Interviewer: The target is a DUF177 domain-containing protein from a Clostridia bacterium.

Target sequence: MQVDVSQVKRSPGRRHQVELTGKPAEPLSWQGEVLVFTQPLAVNLTLESGKGGSIYAQGELRTALQTVCSRCLQPVEYPVVTEIEGKFYQEGKSPVDEEEEFPGQVYSGDTLQLDGLIRESIYLSLPMQFLCSEECRGLCPYCGSRADAGCNCEHEQVDPRFEVLKKLLKDKN

Starting binder: QSEEKKRAEKILKIMEIINKILKKEYKRLRRESRNNGGIFKRMRILMPMILELPIMYKEMQKYKRKL

The two are predicted to dock like this:
């Protein structure tokens, strides 16, 4: 995904709005698995030219992912609504690059390449685990039903022949 | 067993805190007008850490469940 910035560069200090839709330039991996998108990437940016041909981009990224709850393993569609923000420098004019320029922060000519910024913004928006709800307690280890749905397998609602043994193992042994 | 589960839960919470700190610092560097030449180098170090931490978190969750 890319944007022309010729008008932005000719009008320093003015804000320019850009709307883009598309797909990730490459597959994105998270926690060892490839992310599955259920919606196209929708990007709304404000662009402003600064000193030395720098361009400040700020806006919002929207998409959605097909995920699995980390606790109960049910399928979950996870909406991604996150801020996207970055500062771009014209090639050869980066004030901070001593050895190697970071590809997502440098541009040449009048075209910004947004793929790096988009990739990073998605990764920064993702939680350490996907949950169907914040209240999810996962699955009961004995019956496999949802633990928050009133399962009593751990609380002595088992075959009476085993009730005493199970209680002794949990409370005294 | 119970003490090991409690320690695992504490480690998971620490990983959550570290994750927030790493992401906050990366976002700060991404927007910063720089005073020195180390910003891109720091970003190149942080992003792999941000990507590896969720993997470690998932493995620690698996370990806790086996306790």
């Amino acid at each position: 995904m890319q944007v022309d910035v010729s008008q932005v560069k000719r009008s320093p200090g003015r804000r320019h709005q850009v709307e883009l839709t598309g797909k990730p330039a490459e597959p994105l991996s998270w926690q060892g698995e490839v992310l599955v998108f259920t919606q196209p990437l929708a990007v709304n940016l404000t662009l402003e030219s600064g000193k030395g041909g720098s361009i400040y981009a700020q806006g919002e990224l929207r998409t959605a992912l097909q995920t699995v709850c980390s606790r109960c393993l049910q399928p979950v569609e996870y909406p991604v609504v996150t801020e996207i923000e970055g500062k771009f420098y014209q090639e050869g004019k980066s004030p901070v690059d001593e050895e190697e320029e970071f590809p997502g922060q440098v541009y040449s000519g009048d075209t910004l390449q947004l793929d790096g910024l988009i990739r990073e913004s998605i990764y920064l928006s993702l939680p350490m685990q996907f949950l169907c709800s914040e209240e999810c307690r996962g699955l009961c280890p004995y019956c496999g039903s949802r633990a928050d749905a009133g399962c009593n397998c751990e609380h002595e609602q088992v075959d009476p022949r085993f009730e005493v043994l199970k209680k002794l193992l949990k409370d005294k042994n | 067993q119970s003490e090991e589960k409690k320690r695992a839960e504490k480690i998971l919470k620490i990983m959550e805190i570290i994750n927030k700190i790493l992401k906050k610092e990366y976002k700060r560097l991404r927007r910063e007008s720089r005073n020195n030449g180390g910003i891109f180098k720091r970003m190149r170090i942080l992003m792999p850490m941000i990507l590896e931490l969720p993997i470690m978190y998932k493995e620690m969750q698996k370990y806790k469940r086996k306790l």

Designer: All structures and binding outcomes here are computed predictions, not measurements.

Interviewer: The first variant makes two binder changes, R34S and L53I. Arg34 hydrogen-bonds to the target's Gln105, and Leu53 rests against its Met128. Could these cost the binder some grip?

Designer: No, the predicted grip stays about the same, so the starting design remains the baseline. Both new side chains only graze the target. The binder's Arg31 loses a salt bridge while its Ile50 gains contact with target Leu124, which may compensate.

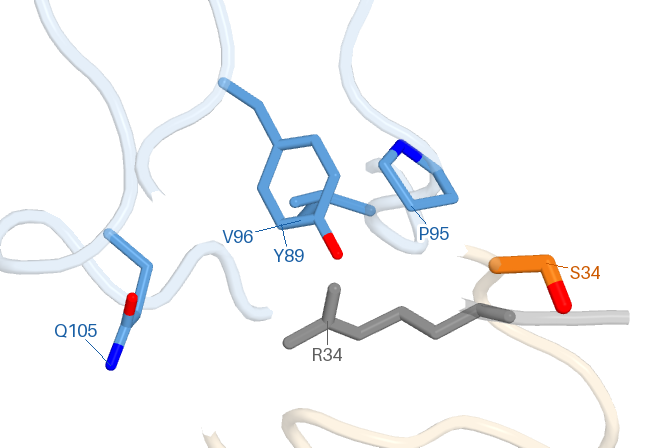
R34S near target Tyr89 and Gln105, with the old side chain gray, the new one orange and target residues blue. In every panel, a dashed line is a polar contact in that particular model; the text follows the consensus of the predictions, so the two can differ.

Interviewer: Arg30 touches the target's Leu117, and Phe40 lies against its Val96, Glu101 and Phe102. Which way does affinity move with R30Y and F40D?

Designer: Sharply downward, in the prediction. The binder repositions, with Tyr30 hydrogen-bonding to the target backbone from Glu85 to Lys87 and Asp40 finding no lasting partner. Replacing an aromatic ring with a negative charge beside an acidic loop is a plausible cause, though neither change is isolated.

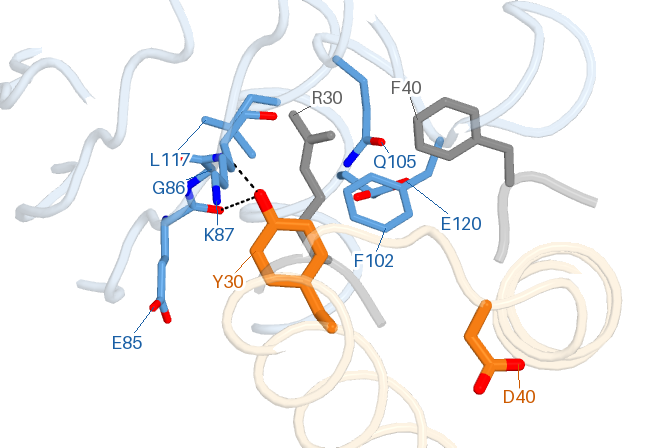
R30Y and F40D, with target Glu85, Lys87, Phe102 and Leu117.

Interviewer: Gln61 hydrogen-bonds to target Gln129. Does Q61L gain or lose affinity?

Designer: Neither, as modelled. Leucine lies against the same glutamine, so simple contact apparently serves as well as the hydrogen bond.

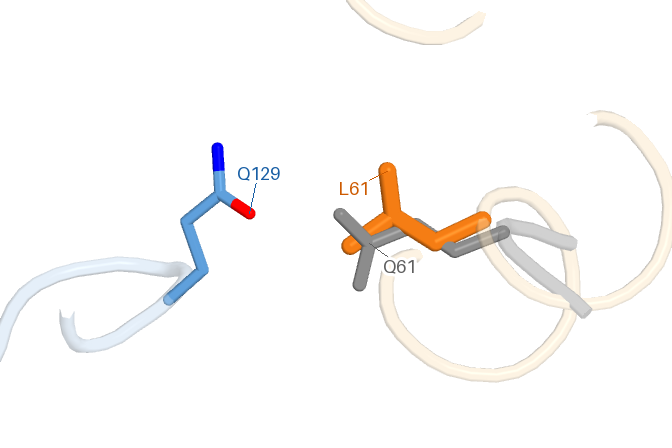
Q61L beside target Gln129.

Interviewer: Asn36, in the binder's loop, just brushes target Val96. Could N36I weaken the hold?

Designer: No, the predicted hold is much the same. Isoleucine makes no lasting contact, and there was probably little to lose.

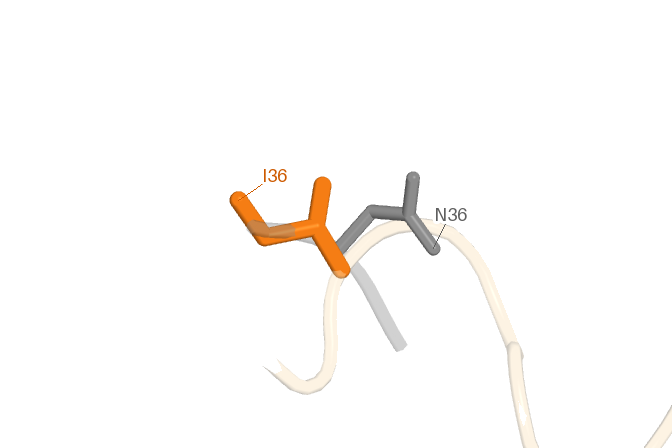
N36I, with no target residue close enough to draw.

Interviewer: Where does affinity go with R30I alone, replacing the arginine that touches target Leu117?

Designer: It is predicted to stay put. The binder settles differently, with Ile30 against target Glu85 and the binder's Arg34 forming a salt bridge to target Glu48. Other contacts slip, so the rearrangement seems to break even.

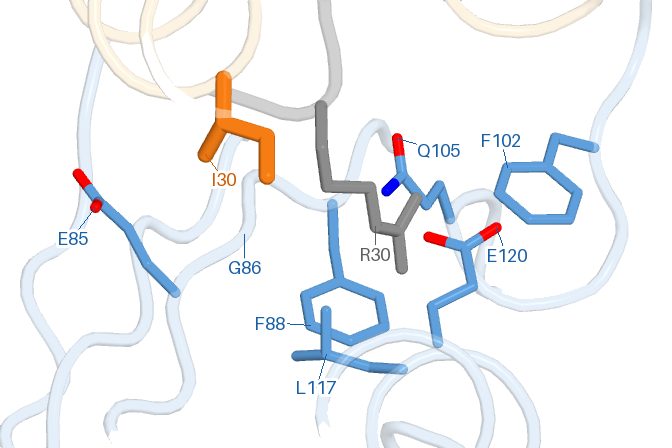
R30I, with target Glu85, Leu117 and Glu120.

Interviewer: Leu51 sits against the target's Trp30 and Tyr123. Is L51I a gain or a loss?

Designer: Computed affinity is essentially conserved. Isoleucine keeps Tyr123 but loses Trp30, suggesting some latitude in the shape of this hydrophobic side chain.

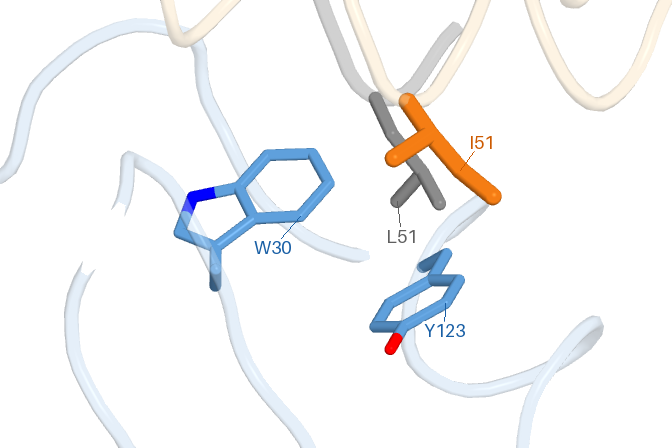
L51I beside target Trp30 and Tyr123.

Interviewer: Lys23 lies against target Leu124 and hydrogen-bonds to the backbone there and at Leu126. Could K23F loosen the grip?

Designer: Yes, the predicted grip loosens drastically, and the binder can no longer be placed reliably. Lysine's amino group probably caps the exposed carbonyls at the end of a target helix, which phenylalanine cannot do.

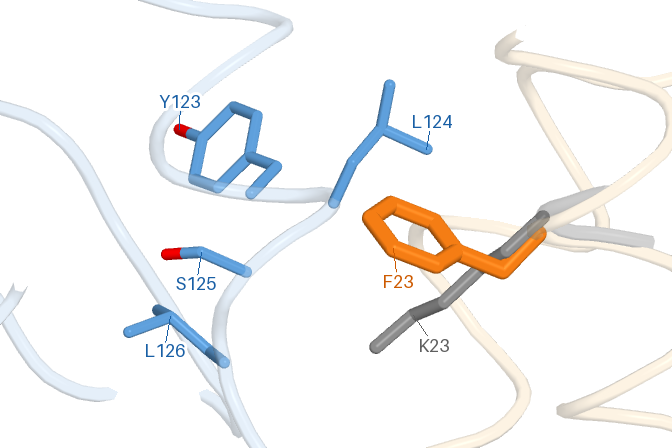
K23F laid onto the baseline's pose, with target Tyr123 through Leu126.

Interviewer: Tyr26 hydrogen-bonds to target Glu120 and touches Leu124, while Phe40 meets the patch around target Phe102. Which direction do Y26E and F40I take affinity?

Designer: Far downward in the prediction, with no dependable binding arrangement. Glu26 would bring a like charge toward target Glu120, and Ile40 lacks the broad ring. Either or both could be responsible.

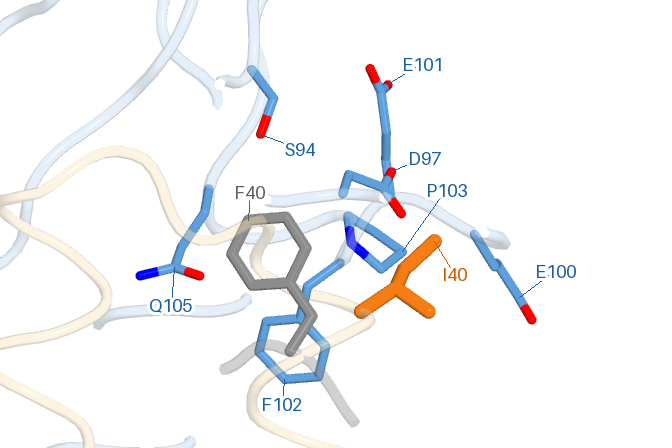
F40I laid onto the baseline's pose, near target Glu101, Phe102 and Gln105.

Interviewer: Arg30 touches target Leu117, and Arg31 forms a salt bridge with target Glu85. Do R30T and R31L gain or lose affinity?

Designer: They lose predicted affinity. Both replacements only skim the target, the binder moves, and its Phe40 leaves target Phe102. Removing both positive charges near Glu85 may be too much, even though Arg30 alone is replaceable.

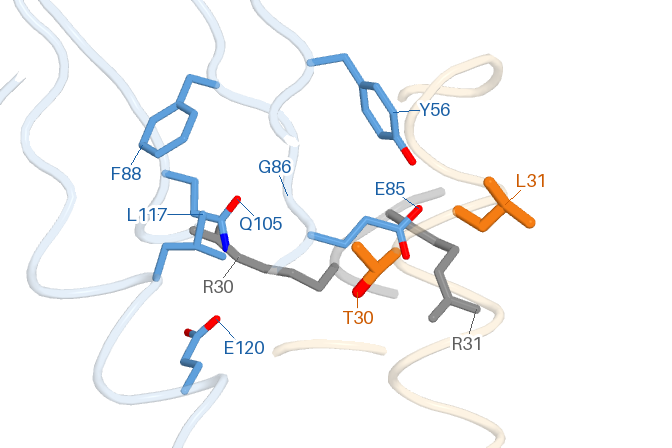
R30T and R31L, with target Tyr56, Glu85 and Leu117.

Interviewer: Could R31P with L53I cost some grip? The old residues meet target Glu85 and Met128, respectively.

Designer: Yes, a great deal, as modelled. Pro31 hardly reaches Glu85 and the binder shifts, while Ile53 still contacts Met128. Since L53I was tolerated in another pairing, I suspect the proline, which tends to disrupt a helix from within.

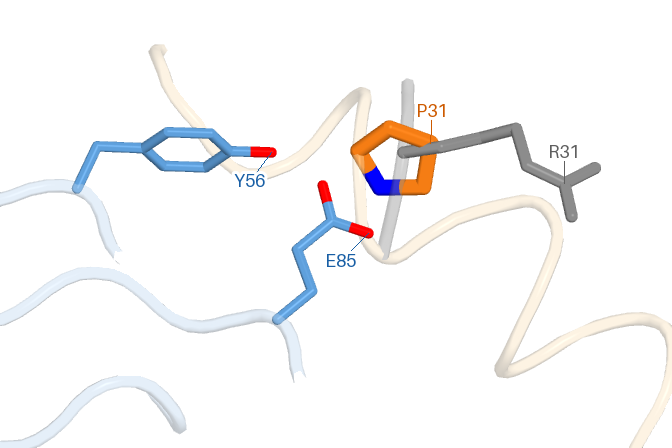
R31P near target Tyr56 and Glu85, with the old binder laid onto the new pose.

Interviewer: Leu29 has no lasting target contact, and Arg65 hydrogen-bonds to the backbone of target Ser70. How does affinity move with L29K and R65S?

Designer: Downward, in the prediction. Neither replacement engages the target. Serine is probably too short to keep the hydrogen bond, but Lys29 could also unsettle the binder's own fold.

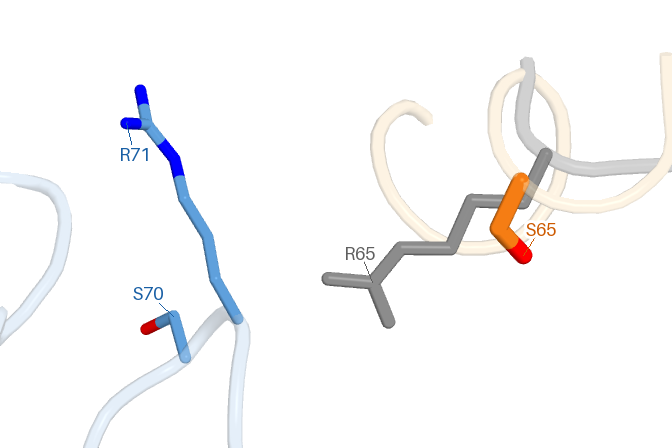
R65S near target Ser70 and Arg71.

Interviewer: Asn19 touches target Met128, and Gly37 grazes target Val96. Do N19Q and G37P gain or lose affinity?

Designer: They gain predicted affinity, and this variant becomes the baseline. Gln19 keeps the Met128 contact, Pro37 nestles against target Pro95, and the binder's Arg34 engages target Tyr56 and Lys87. Proline may stiffen the start of the second helix, and glutamine suits a helix better than asparagine, but I can't divide the credit.

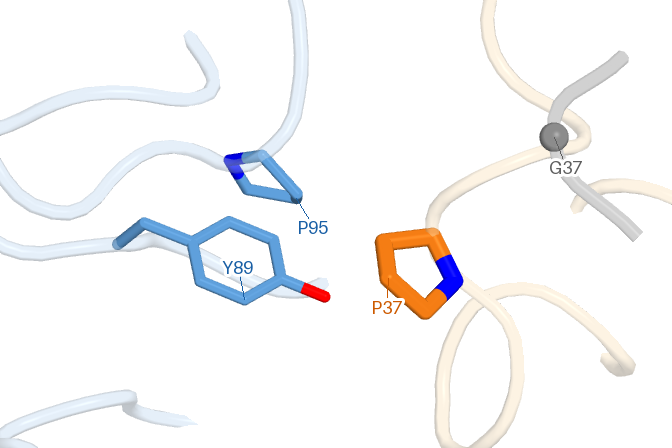
G37P near target Tyr89 and Pro95, with the old binder laid onto the new pose.

Interviewer: In this baseline, Arg31 still pairs with target Glu85. Could R31Q weaken the hold?

Designer: No, the modelled hold is about unchanged, although the new glutamine only brushes Glu85. That salt bridge seems dispensable when the helix and the neighbouring Arg30 are preserved.

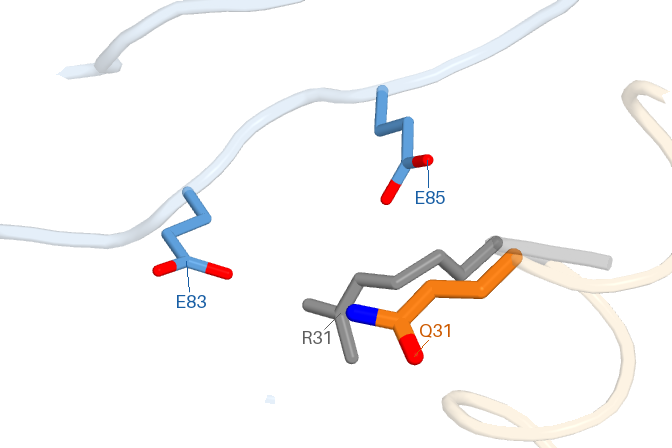
R31Q near target Glu83 and Glu85.

Interviewer: Met47 lies against the target's Glu120 and Leu124. Which way does M47V send affinity?

Designer: Steeply downward, as computed. Valine touches target Phe102 instead, and the binder's Lys27 loses target Leu124 too. The short, branched side chain probably cannot fill the space methionine reaches beside the target helix.

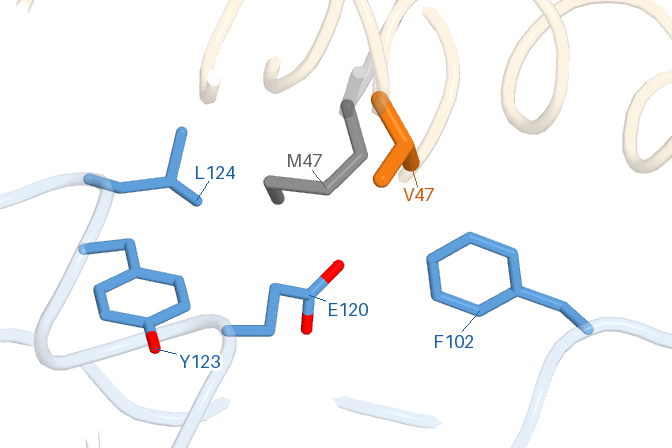
M47V, with target Phe102, Glu120, Tyr123 and Leu124.

Interviewer: Arg44 leans on target Phe102, and Gln61 hydrogen-bonds to target Gln129. Are R44A and Q61L together a gain or a loss?

Designer: Neither; predicted affinity holds. Ala44 and Leu61 both touch the same partners, so arginine's length and charge appear unnecessary here.

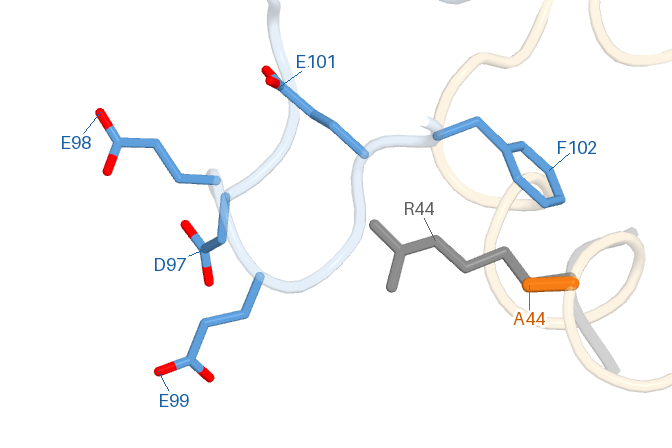
R44A, with target Glu99, Glu101 and Phe102.

Interviewer: Lys27 rests against target Leu124. Could K27R cost any grip?

Designer: No, the predicted grip is similar. Arginine keeps that contact and adds a hydrogen bond to Leu124's backbone. The binder's Pro54 loses one to target Gln31, perhaps offsetting it.

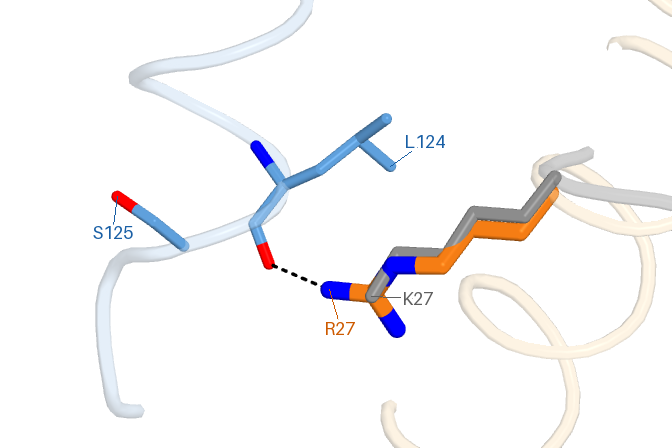
K27R beside target Leu124 and Ser125.

Interviewer: Met15 grazes target Met128, and Arg44 contacts target Phe102. Where do M15V and R44F take affinity?

Designer: Downward, in the prediction. Val15 still grazes Met128, Phe44 meets target Glu101 instead of Phe102, and the binder's Leu53 loses Met128. A bulky ring may suit this acidic loop poorly, or valine may weaken the first helix.

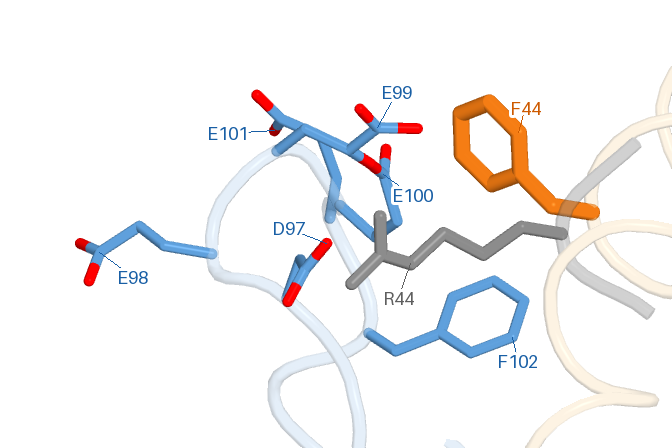
R44F beside the target loop from Asp97 to Phe102.

Interviewer: Pro54 touches the target's Trp30, Gln31 and Met128, with a backbone hydrogen bond to Gln31. Does P54A gain or lose affinity?

Designer: It gains predicted affinity and becomes the baseline. Alanine keeps only Trp30, but the binder's Lys23 and Met47 both pick up target Tyr123. Removing a mid-helix proline probably lets the helix relax and seat those residues better.

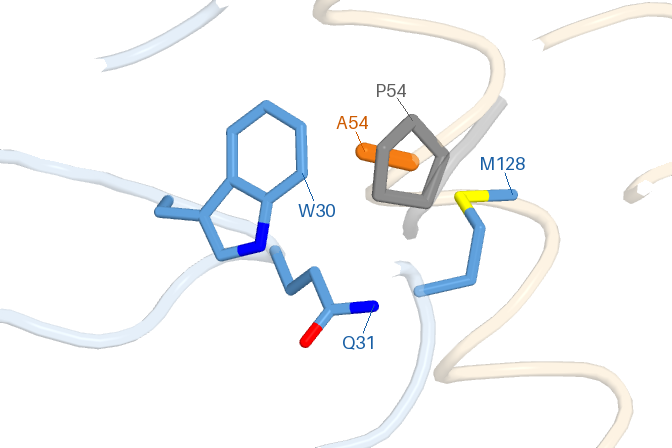
P54A, with target Trp30, Gln31 and Met128.

Interviewer: Which design comes out best overall?

Designer: The one carrying N19Q, G37P and P54A. It is predicted to bind better than the start, with a confidently modelled interface.

Final binder: QSEEKKRAEKILKIMEIIQKILKKEYKRLRRESRNNPGIFKRMRILMPMILELAIMYKEMQKYKRKL

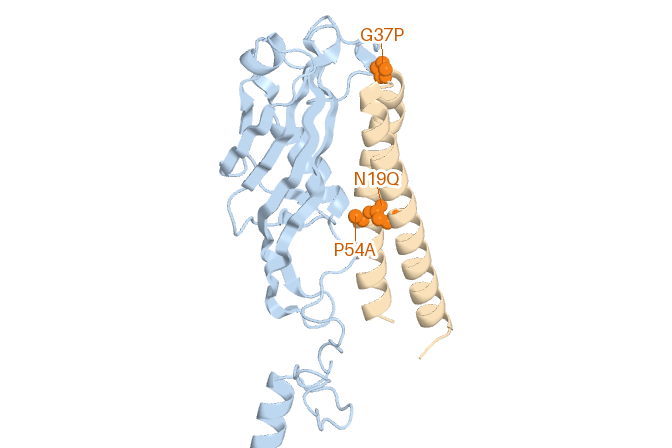
The final complex, with the target pale blue, the binder pale orange and side chains that differ from the start as orange spheres.

Interviewer: What does this target want from a binder?

Designer: The predictions favor a close fit along the target's Glu120 to Leu126. The clearest requirements are binder Lys23, donating hydrogen bonds to the backbone, and a long, flexible hydrophobic side chain like Met47. Aromatic Tyr26 and Phe40 are worth keeping, as is Arg65, though their evidence comes only from paired changes. Position 51 accepts leucine or isoleucine, and position 27 lysine or arginine.

Helix shape seems to matter too. The predictions favor alanine at 54, and proline at the second helix's start together with Gln19. Binder positions 36 and 61 look forgiving, and Arg30 or Arg31 can each be replaced singly. Avoid mid-helix prolines, phenylalanine at 23 and valine at 47, and be wary of removing both those arginines or facing the target's glutamates with acidic side chains.